Client: My target is a DUF1801 domain-containing protein from Alphaproteobacteria: MDSDGRQTWARLLTRFAAEETDVAAGCMMSAEALTFASKVFAFYSTKGGRIGLGCRLGRDYPIASLGLGDWQYLAPFKTKPPMRDWIVAGVGDLEKWPELCALALDLARNGKRPQP

My starting nanobody, numbered sequentially rather than by an antibody scheme, is: QVQLQESGGGLVQAGGSLRLSCAASGNISSFPLLGWYRQAPGKERELVASILSSDVAFYADSVKGRFTISRDNAKNTVYLQMNSLKPEDTAVYYCAANSNGGVVIVGRPDNPYDYWGQGTQVTVSS

Predicted complex (target, then binder):
């Protein structure tokens, strides 16, 4: 189960860094990450023992439209509110990780945010 | 408290090979980015190769096809296999690890690494 998430992330990391213009592999804090033009749009999370794909979708993205069953806003600090421009999709939505990664990249490439 | 120790440097003829090792006192699987840098006399330190915990590796153009970075988490060691060595490869080689820095981009020479080894000398004679 943990290896399924790691294997999926490794495939995404390799594919996006090799195939997408201006996309590079890197790290955000202690997490492996994908960047577009030096800005992180996705990362692999193991925080709190929970495996997940972090994706930057913007503060007001209509998350409900994605049909996710296993997600939360990024909350790296328990004493602070969640960071609402990021979600973490757990392994319950593992088969959706490729499209989430592609969506986050599309939003990063176009400078788009969810509509106000 | 993570210590990095390089070994495997030395004197070698041009066209030869060396394998550098970097042993870590801590668990290297917890470092998302590990790398090798080198510094020749009178030159700035430069990135040679780096590797993510997913084993995705990146190389400087000057060493592509000749050098291979790898890691062995069970042995807590990162390696640099150096083949087809040239006199231009003469330098002190440093192992480095990033554990909790901000955003780092693999292949950027200015990444902030948290831990550095003491270095190992590689000398390639013509």
């Amino acid at each position: 189960m943990d290896s399924d998430g790691r294997q999926t992330w490794a495939r995404l990391l390799t594919r996006f860094a090799a195939e997408e213009t201006d996309v590079a592999a890197g790290c955000m804090m202690s997490a492996e990450a994908l960047t577009f033009a030096s800005k992180v749009f996705a990362f692999y999370s193991t925080k709190g023992g929970r495996i997940g794909l972090g994706c930057r979708l913007g503060r007001d993205y209509p998350i409900a439209s994605l049909g996710l069953g296993d997600w939360q806003y990024l909350a790296p600090f328990k004493t602070k509110p969640p960071m609402r421009d990021w979600i973490v999709a757990g392994v319950g939505d593992l088969e959706k990780w490729p499209e989430l990664c592609a969506l986050a990249l599309d939003l990063a490439r176009n400078g788009k945010r969810p509509q106000p | 408290q993570v210590q990095l120790q390089e070994s495997g440097g030395g004197l070698v003829q041009a066209g030869g090979s060396l394998r550098l090792s970097c042993a870590a006192s801590g668990n290297i699987s917890s470092f998302p980015l590990l790398g090798w840098y080198r510094q020749a006399p009178g030159k700035e330190r430069e990135l040679v190769a780096s590797i993510l915990s997913s084993d995705v590796a990146f190389y400087a153009d000057s060493v592509k096809g000749r050098f291979t970075i790898s890691r062995d988490n069970a042995k807590n060691t990162v390696y640099l296999q150096m083949n087809s060595l040239k006199p231009e490869d003469t330098a002190v080689y440093y192992c480095a690890a990033n554990s909790n820095g901000g955003v780092v981009i693999v292949g950027r020479p200015d990444n902030p690494y948290d831990y550095w080894g003491q270095g190992t000398q590689v000398t390639v004679s013509s």

Where do they meet?

Consultant: The binder's CDR3 pairs backbone to backbone with the target's Ala25, Cys27 and Met29. CDR2 meets the target's Glu32 and helical Leu13, while CDR1 rests on its Cys27 and Ser30. Every structure and outcome here is computed, not measured. Substituted residues are always the binder's, and their contact partners the target's.

Client: Take Ser53 to Tyr with Val104 to Gly. Ser53 hydrogen-bonds to Glu32 through backbone and side chain; Val104 packs against Cys27 and pairs with its backbone. Is the predicted effect on affinity positive, negative or null?

Consultant: Strongly positive, so this mutant becomes the baseline. Both backbone bonds survive, Tyr53 packs against Arg6 and Glu32, and the binder's Leu33 reaches Cys27. The ring may add useful surface while glycine lets the loops settle closer, but their contributions cannot be separated.

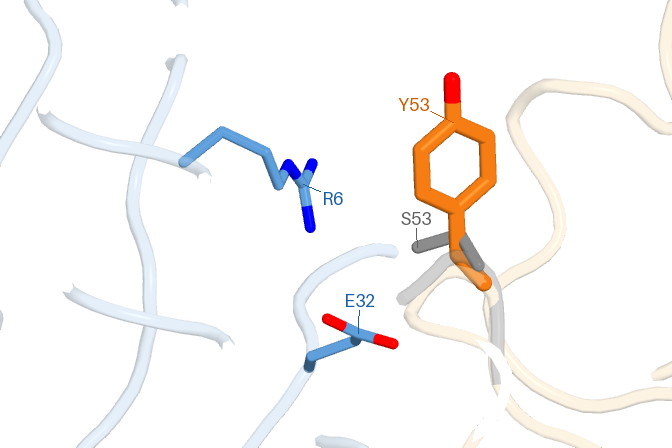
Ser53 to Tyr beside Arg6 and Glu32, with the old side chain gray, the new one orange and target residues blue. Here and below, any dashes link polar atoms that lie close in one sampled model; the text follows the consensus of the predictions, so the two can differ.

Client: Ser54 also bonds to Glu32 through backbone and side chain. Is Ser54 to Tyr bad news for predicted binding?

Consultant: Yes, very bad news. Tyr54 reaches Arg6 and Tyr44, and the binder's Asp55 gains a salt bridge to Arg6. But the side-chain bond to Glu32 disappears, and binder Tyr53 loses Arg6. Serine's small hydroxyl probably suits the Glu32 carboxylate better.

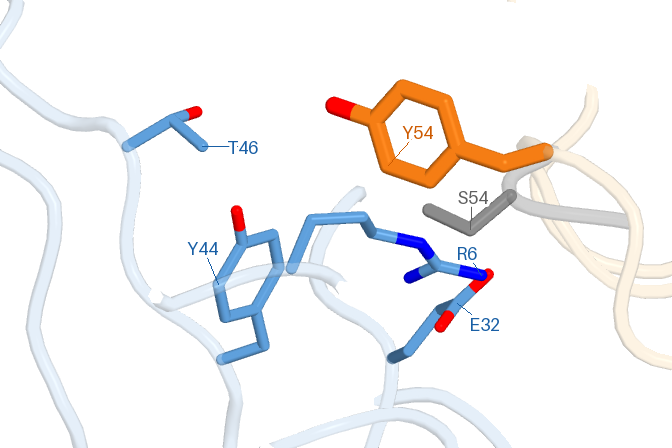
Ser54 to Tyr near Arg6, Glu32 and Tyr44, with the old binder overlaid on the new pose.

Client: Val56 touches Leu13. Does Val56 to Tyr leave predicted binding unchanged?

Consultant: Yes, essentially unchanged, so valine stays. Tyrosine keeps Leu13 and adds Thr14, Ala17 and Ala25. There seems to be room along this helix, but filling it brings no clear benefit.

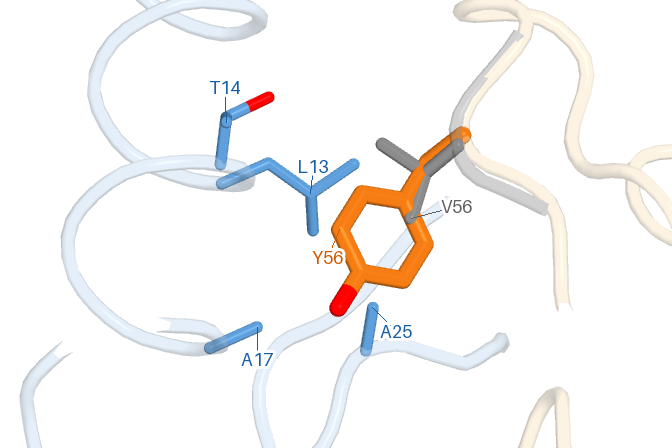
Val56 to Tyr beside Leu13, Thr14, Ala17 and Ala25.

Client: Tyr53 lies against Arg6 and Glu32, and Gly104 pairs with Cys27. Assume Tyr53 to Ser and Gly104 to Phe are introduced. Is binding predicted to drop?

Consultant: Yes, steeply. Ser53 regains its side-chain bond to Glu32 but loses Arg6. Phe104 packs on Cys27, while the binder's Pro32 and Leu33 lose that residue. Phenylalanine may push CDR1 away, although losing the tyrosine could matter as much.

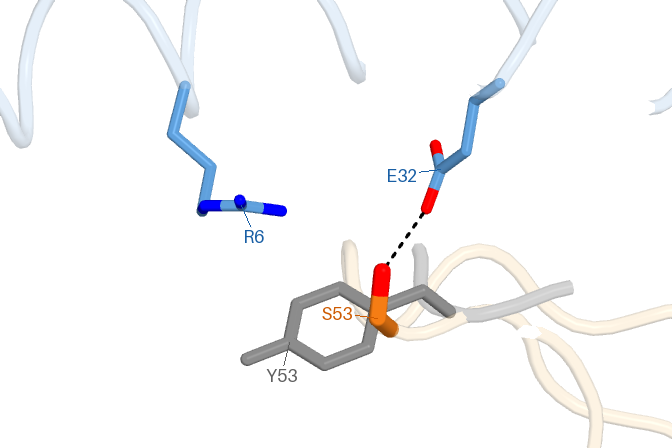
Tyr53 to Ser beside Arg6 and Glu32.

Client: Pro32 touches Cys27, Ser30 and Ala31; Leu52 touches Ala25 and Gly26. Hypothetically, would Pro32 to Arg with Leu52 to Arg make a worse binder or a better one?

Consultant: Much worse, by prediction, with no reliable pose to inspect. Long, charged side chains plausibly fit badly against these small, uncharged residues, but either substitution could be responsible.

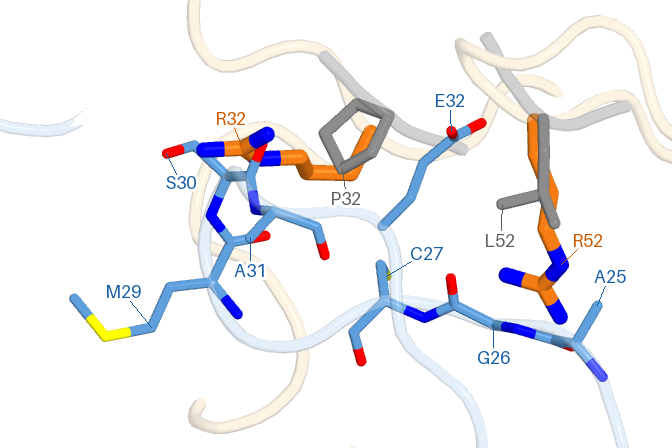
Pro32 to Arg and Leu52 to Arg, overlaid on the baseline pose near target residues Ala25 to Cys27 and Met29 to Glu32.

Client: Ser54 hydrogen-bonds to Glu32, and Arg108 to Ser38. In which direction does Ser54 to His with Arg108 to Thr push predicted binding?

Consultant: Sharply downward, and the binder's placement becomes uncertain. Histidine may be too bulky beside Glu32, and threonine too short to reach Ser38, so two polar anchors could be lost together.

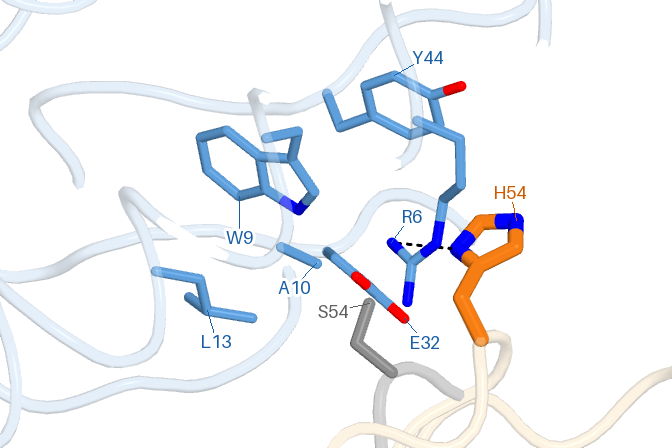
Ser54 to His among Arg6, Trp9, Ala10, Leu13 and Glu32.

Client: Ile105 packs against Thr35 and Ser38. Is the modelled effect of Ile105 to Leu positive, negative or null?

Consultant: Negative, plainly though not drastically. Leucine keeps Thr35 but loses Ser38. The two side chains are equally large and similarly hydrophobic, so isoleucine's branch near the backbone probably gives the better shape.

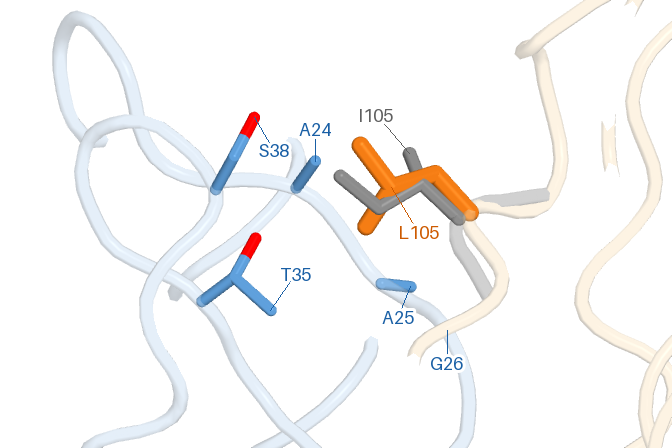
Ile105 to Leu near Ala25, Thr35 and Ser38.

Client: Val106 packs on Ala25 and pairs with its backbone. Is Val106 to Phe bad news for predicted binding?

Consultant: Yes, severely so, and no convincing complex emerges. Valine is compact and favors an extended strand, whereas a large ring may obstruct the close approach that backbone pairing needs.

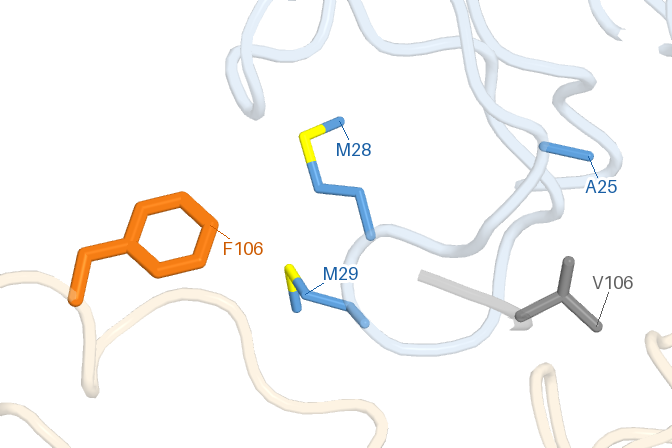
Val106 to Phe, overlaid on the baseline pose near Ala25, Met28 and Met29.

Client: Pro32 sits against Cys27, Ser30 and Ala31, while Ser99 has no consistent partner. Does Pro32 to Val with Ser99 to His leave predicted binding unchanged?

Consultant: No, it goes up, making this the baseline. Val32 touches Cys27, Ser30 and the target's Glu32, while His99 only grazes Met29 and Ser30. The binder's Gly101 gains a backbone bond to Met29. The loops may sit more comfortably, though neither substitution can take sole credit.

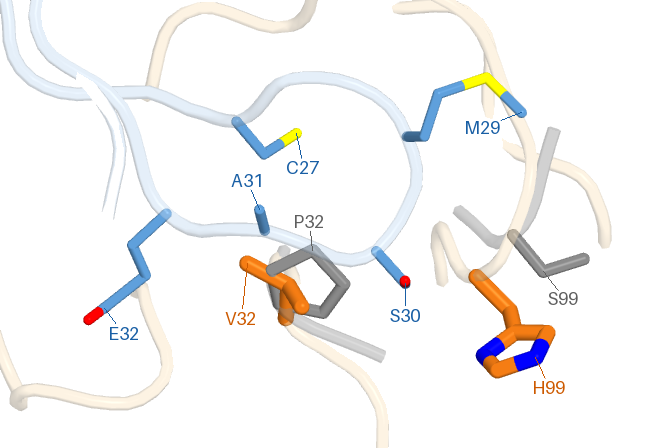
Pro32 to Val and Ser99 to His near the target's Cys27 and Met29 to Glu32.

Client: Val32 now rests on Cys27, Ser30 and the target's Glu32; Gly104 pairs with Cys27. Assume Val32 to Tyr and Gly104 to Tyr are introduced. Is binding predicted to drop?

Consultant: Yes, a long way, leaving no trustworthy pose. Both positions face Cys27, so one or both rings may overcrowd that spot.

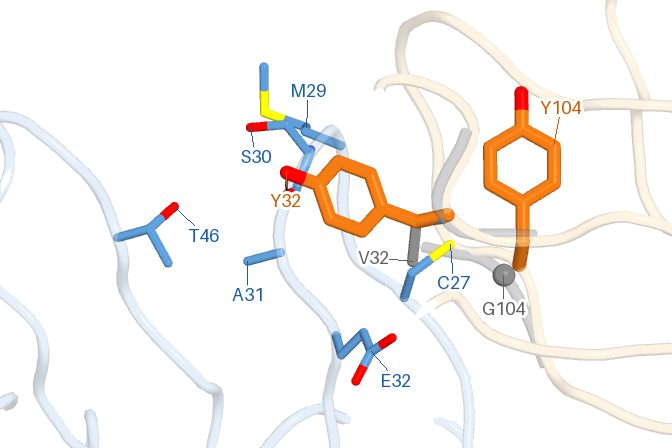
Val32 to Tyr and Gly104 to Tyr near the target's Cys27, Met29 to Glu32, and Thr46.

Client: With Val32 in that same spot and Ser54 bonded to Glu32, would Val32 to His plus Ser54 to Arg make the modelled binding worse or better?

Consultant: Far worse, with the docking unresolved. Arginine might seem a natural partner for Glu32, but opposite charges help only if the geometry fits. Either new side chain may be too large.

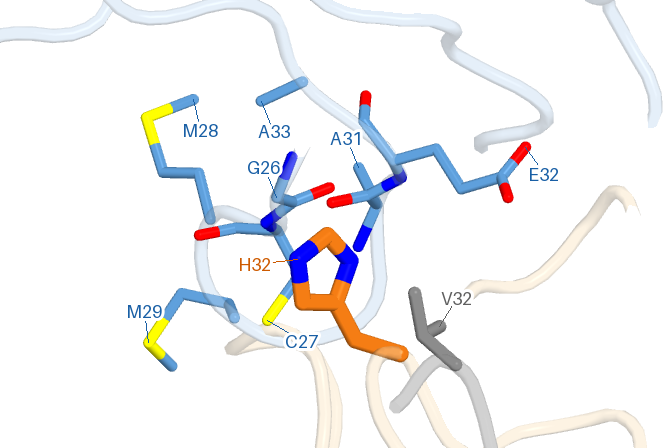
Val32 to His, overlaid on the baseline pose near the target's Gly26 to Met29 and Ala31 to Ala33.

Client: Gly101 makes a backbone bond to Met29. In which direction does Gly101 to Asn push predicted binding?

Consultant: Upward, and this mutant becomes the baseline. Asn101 loses that bond and merely brushes Met29. However, the binder's neighboring Asn100 now packs against Met29 and Ser30 and hydrogen-bonds to the Ser30 backbone. The benefit seems indirect, perhaps from reshaping the turn.

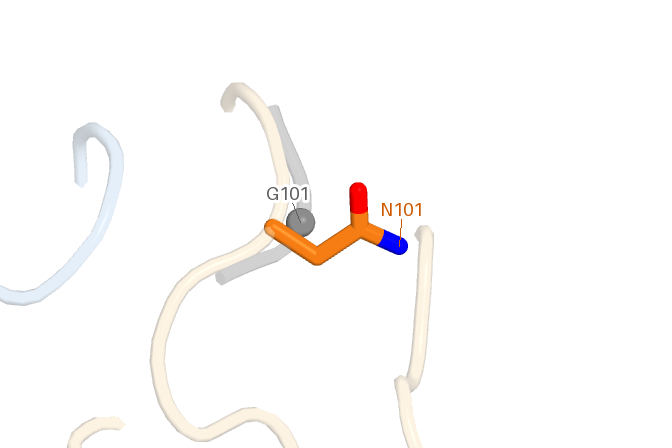
Gly101 to Asn, with no target residue close enough to be drawn.

Client: Ser54 bonds to Glu32 and now touches Ala10; Gly104 still pairs with Cys27. Is the predicted effect of Ser54 to Gly with Gly104 to Leu positive, negative or null?

Consultant: Strongly negative, without a dependable pose. Glycine removes the hydroxyl that engages Glu32, and leucine may crowd Cys27. Either could explain the result.

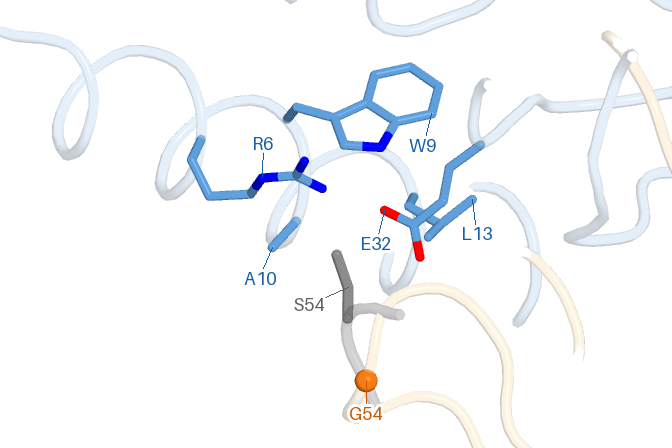
Ser54 to Gly, overlaid on the baseline pose near Arg6, Trp9, Ala10, Leu13 and Glu32.

Client: Leu52 covers Ala25 and Gly26, and His99 lightly touches Met29 and Ser30. Is Leu52 to Pro with His99 to Gln bad news for predicted binding?

Consultant: Yes, very bad news, and the binder finds no clear position. Proline could distort CDR2 and forfeit leucine's packing, though glutamine's share is unknown.

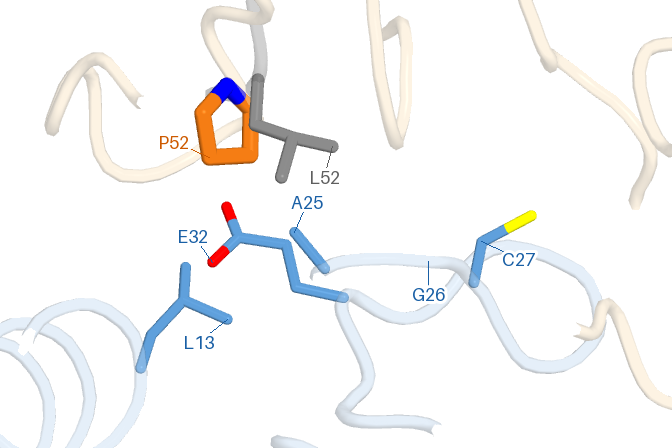
Leu52 to Pro near Leu13, Ala25, Gly26, Cys27 and Glu32.

Client: Starting again from leucine against Ala25 and Gly26, does Leu52 to Thr alone leave predicted binding unchanged?

Consultant: No, it falls sharply, and the pose is again unreliable. Threonine is shorter and more polar, so it probably cannot cover this flat stretch. A need for leucine's hydrophobic reach also fits the arginine and proline mutants.

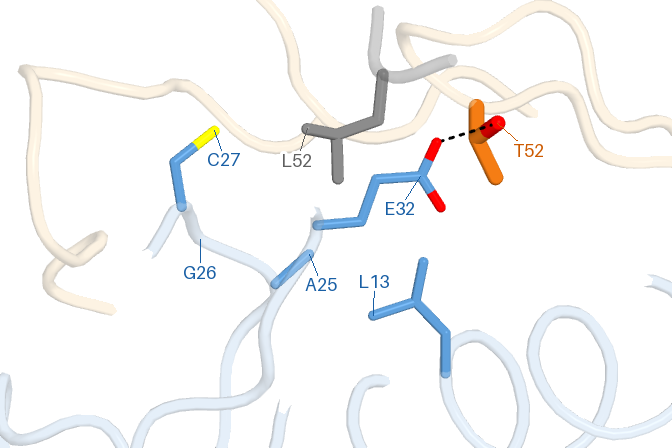
Leu52 to Thr near Leu13, Ala25, Gly26, Cys27 and Glu32.

Client: Which design comes out best overall?

Consultant: The one carrying Pro32 to Val, Ser53 to Tyr, Ser99 to His, Gly101 to Asn and Val104 to Gly. It is predicted to bind far better than the start, with a confidently modelled interface. Its sequence is: QVQLQESGGGLVQAGGSLRLSCAASGNISSFVLLGWYRQAPGKERELVASILYSDVAFYADSVKGRFTISRDNAKNTVYLQMNSLKPEDTAVYYCAANHNNGVGIVGRPDNPYDYWGQGTQVTVSS

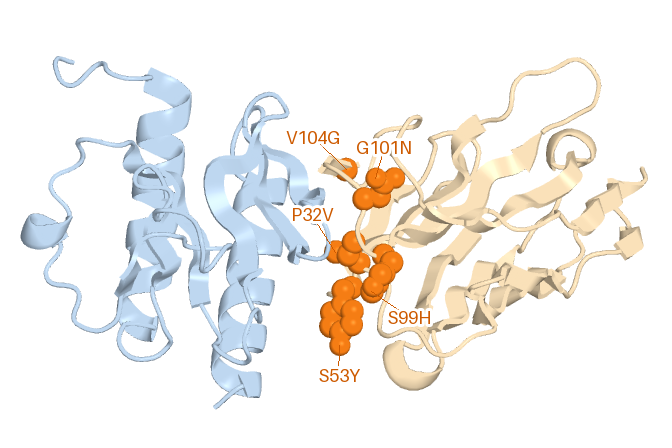
The final complex, with the target pale blue, the binder pale orange and side chains differing from the start as orange spheres.

Client: What does this target want from a binder?

Consultant: The predictions favor a CDR3 strand whose Gly102, Gly104 and Val106 pair with the target's Met29, Cys27 and Ala25. Between them, hydrophobic Val103 meets Met28 and Val40, and branched Ile105 meets Ser38, which binder Arg108 also hydrogen-bonds. Asparagine is favored at binder position 101, apparently helping Asn100 reach the target's Ser30.

In CDR2, they favor hydrophobic Leu52 over the target's Ala25 and Gly26, aromatic Tyr53 against Arg6, and small, polar Ser54 bonded to Glu32. Position 56 accepts valine or tyrosine. In CDR1, compact Val32 suits the target's Cys27 and Ser30.

They argue against large rings at binder positions 54 and 106, threonine at 52 and leucine at 105. Bulk at 32 and 104 also looks risky, though that evidence comes only from paired substitutions.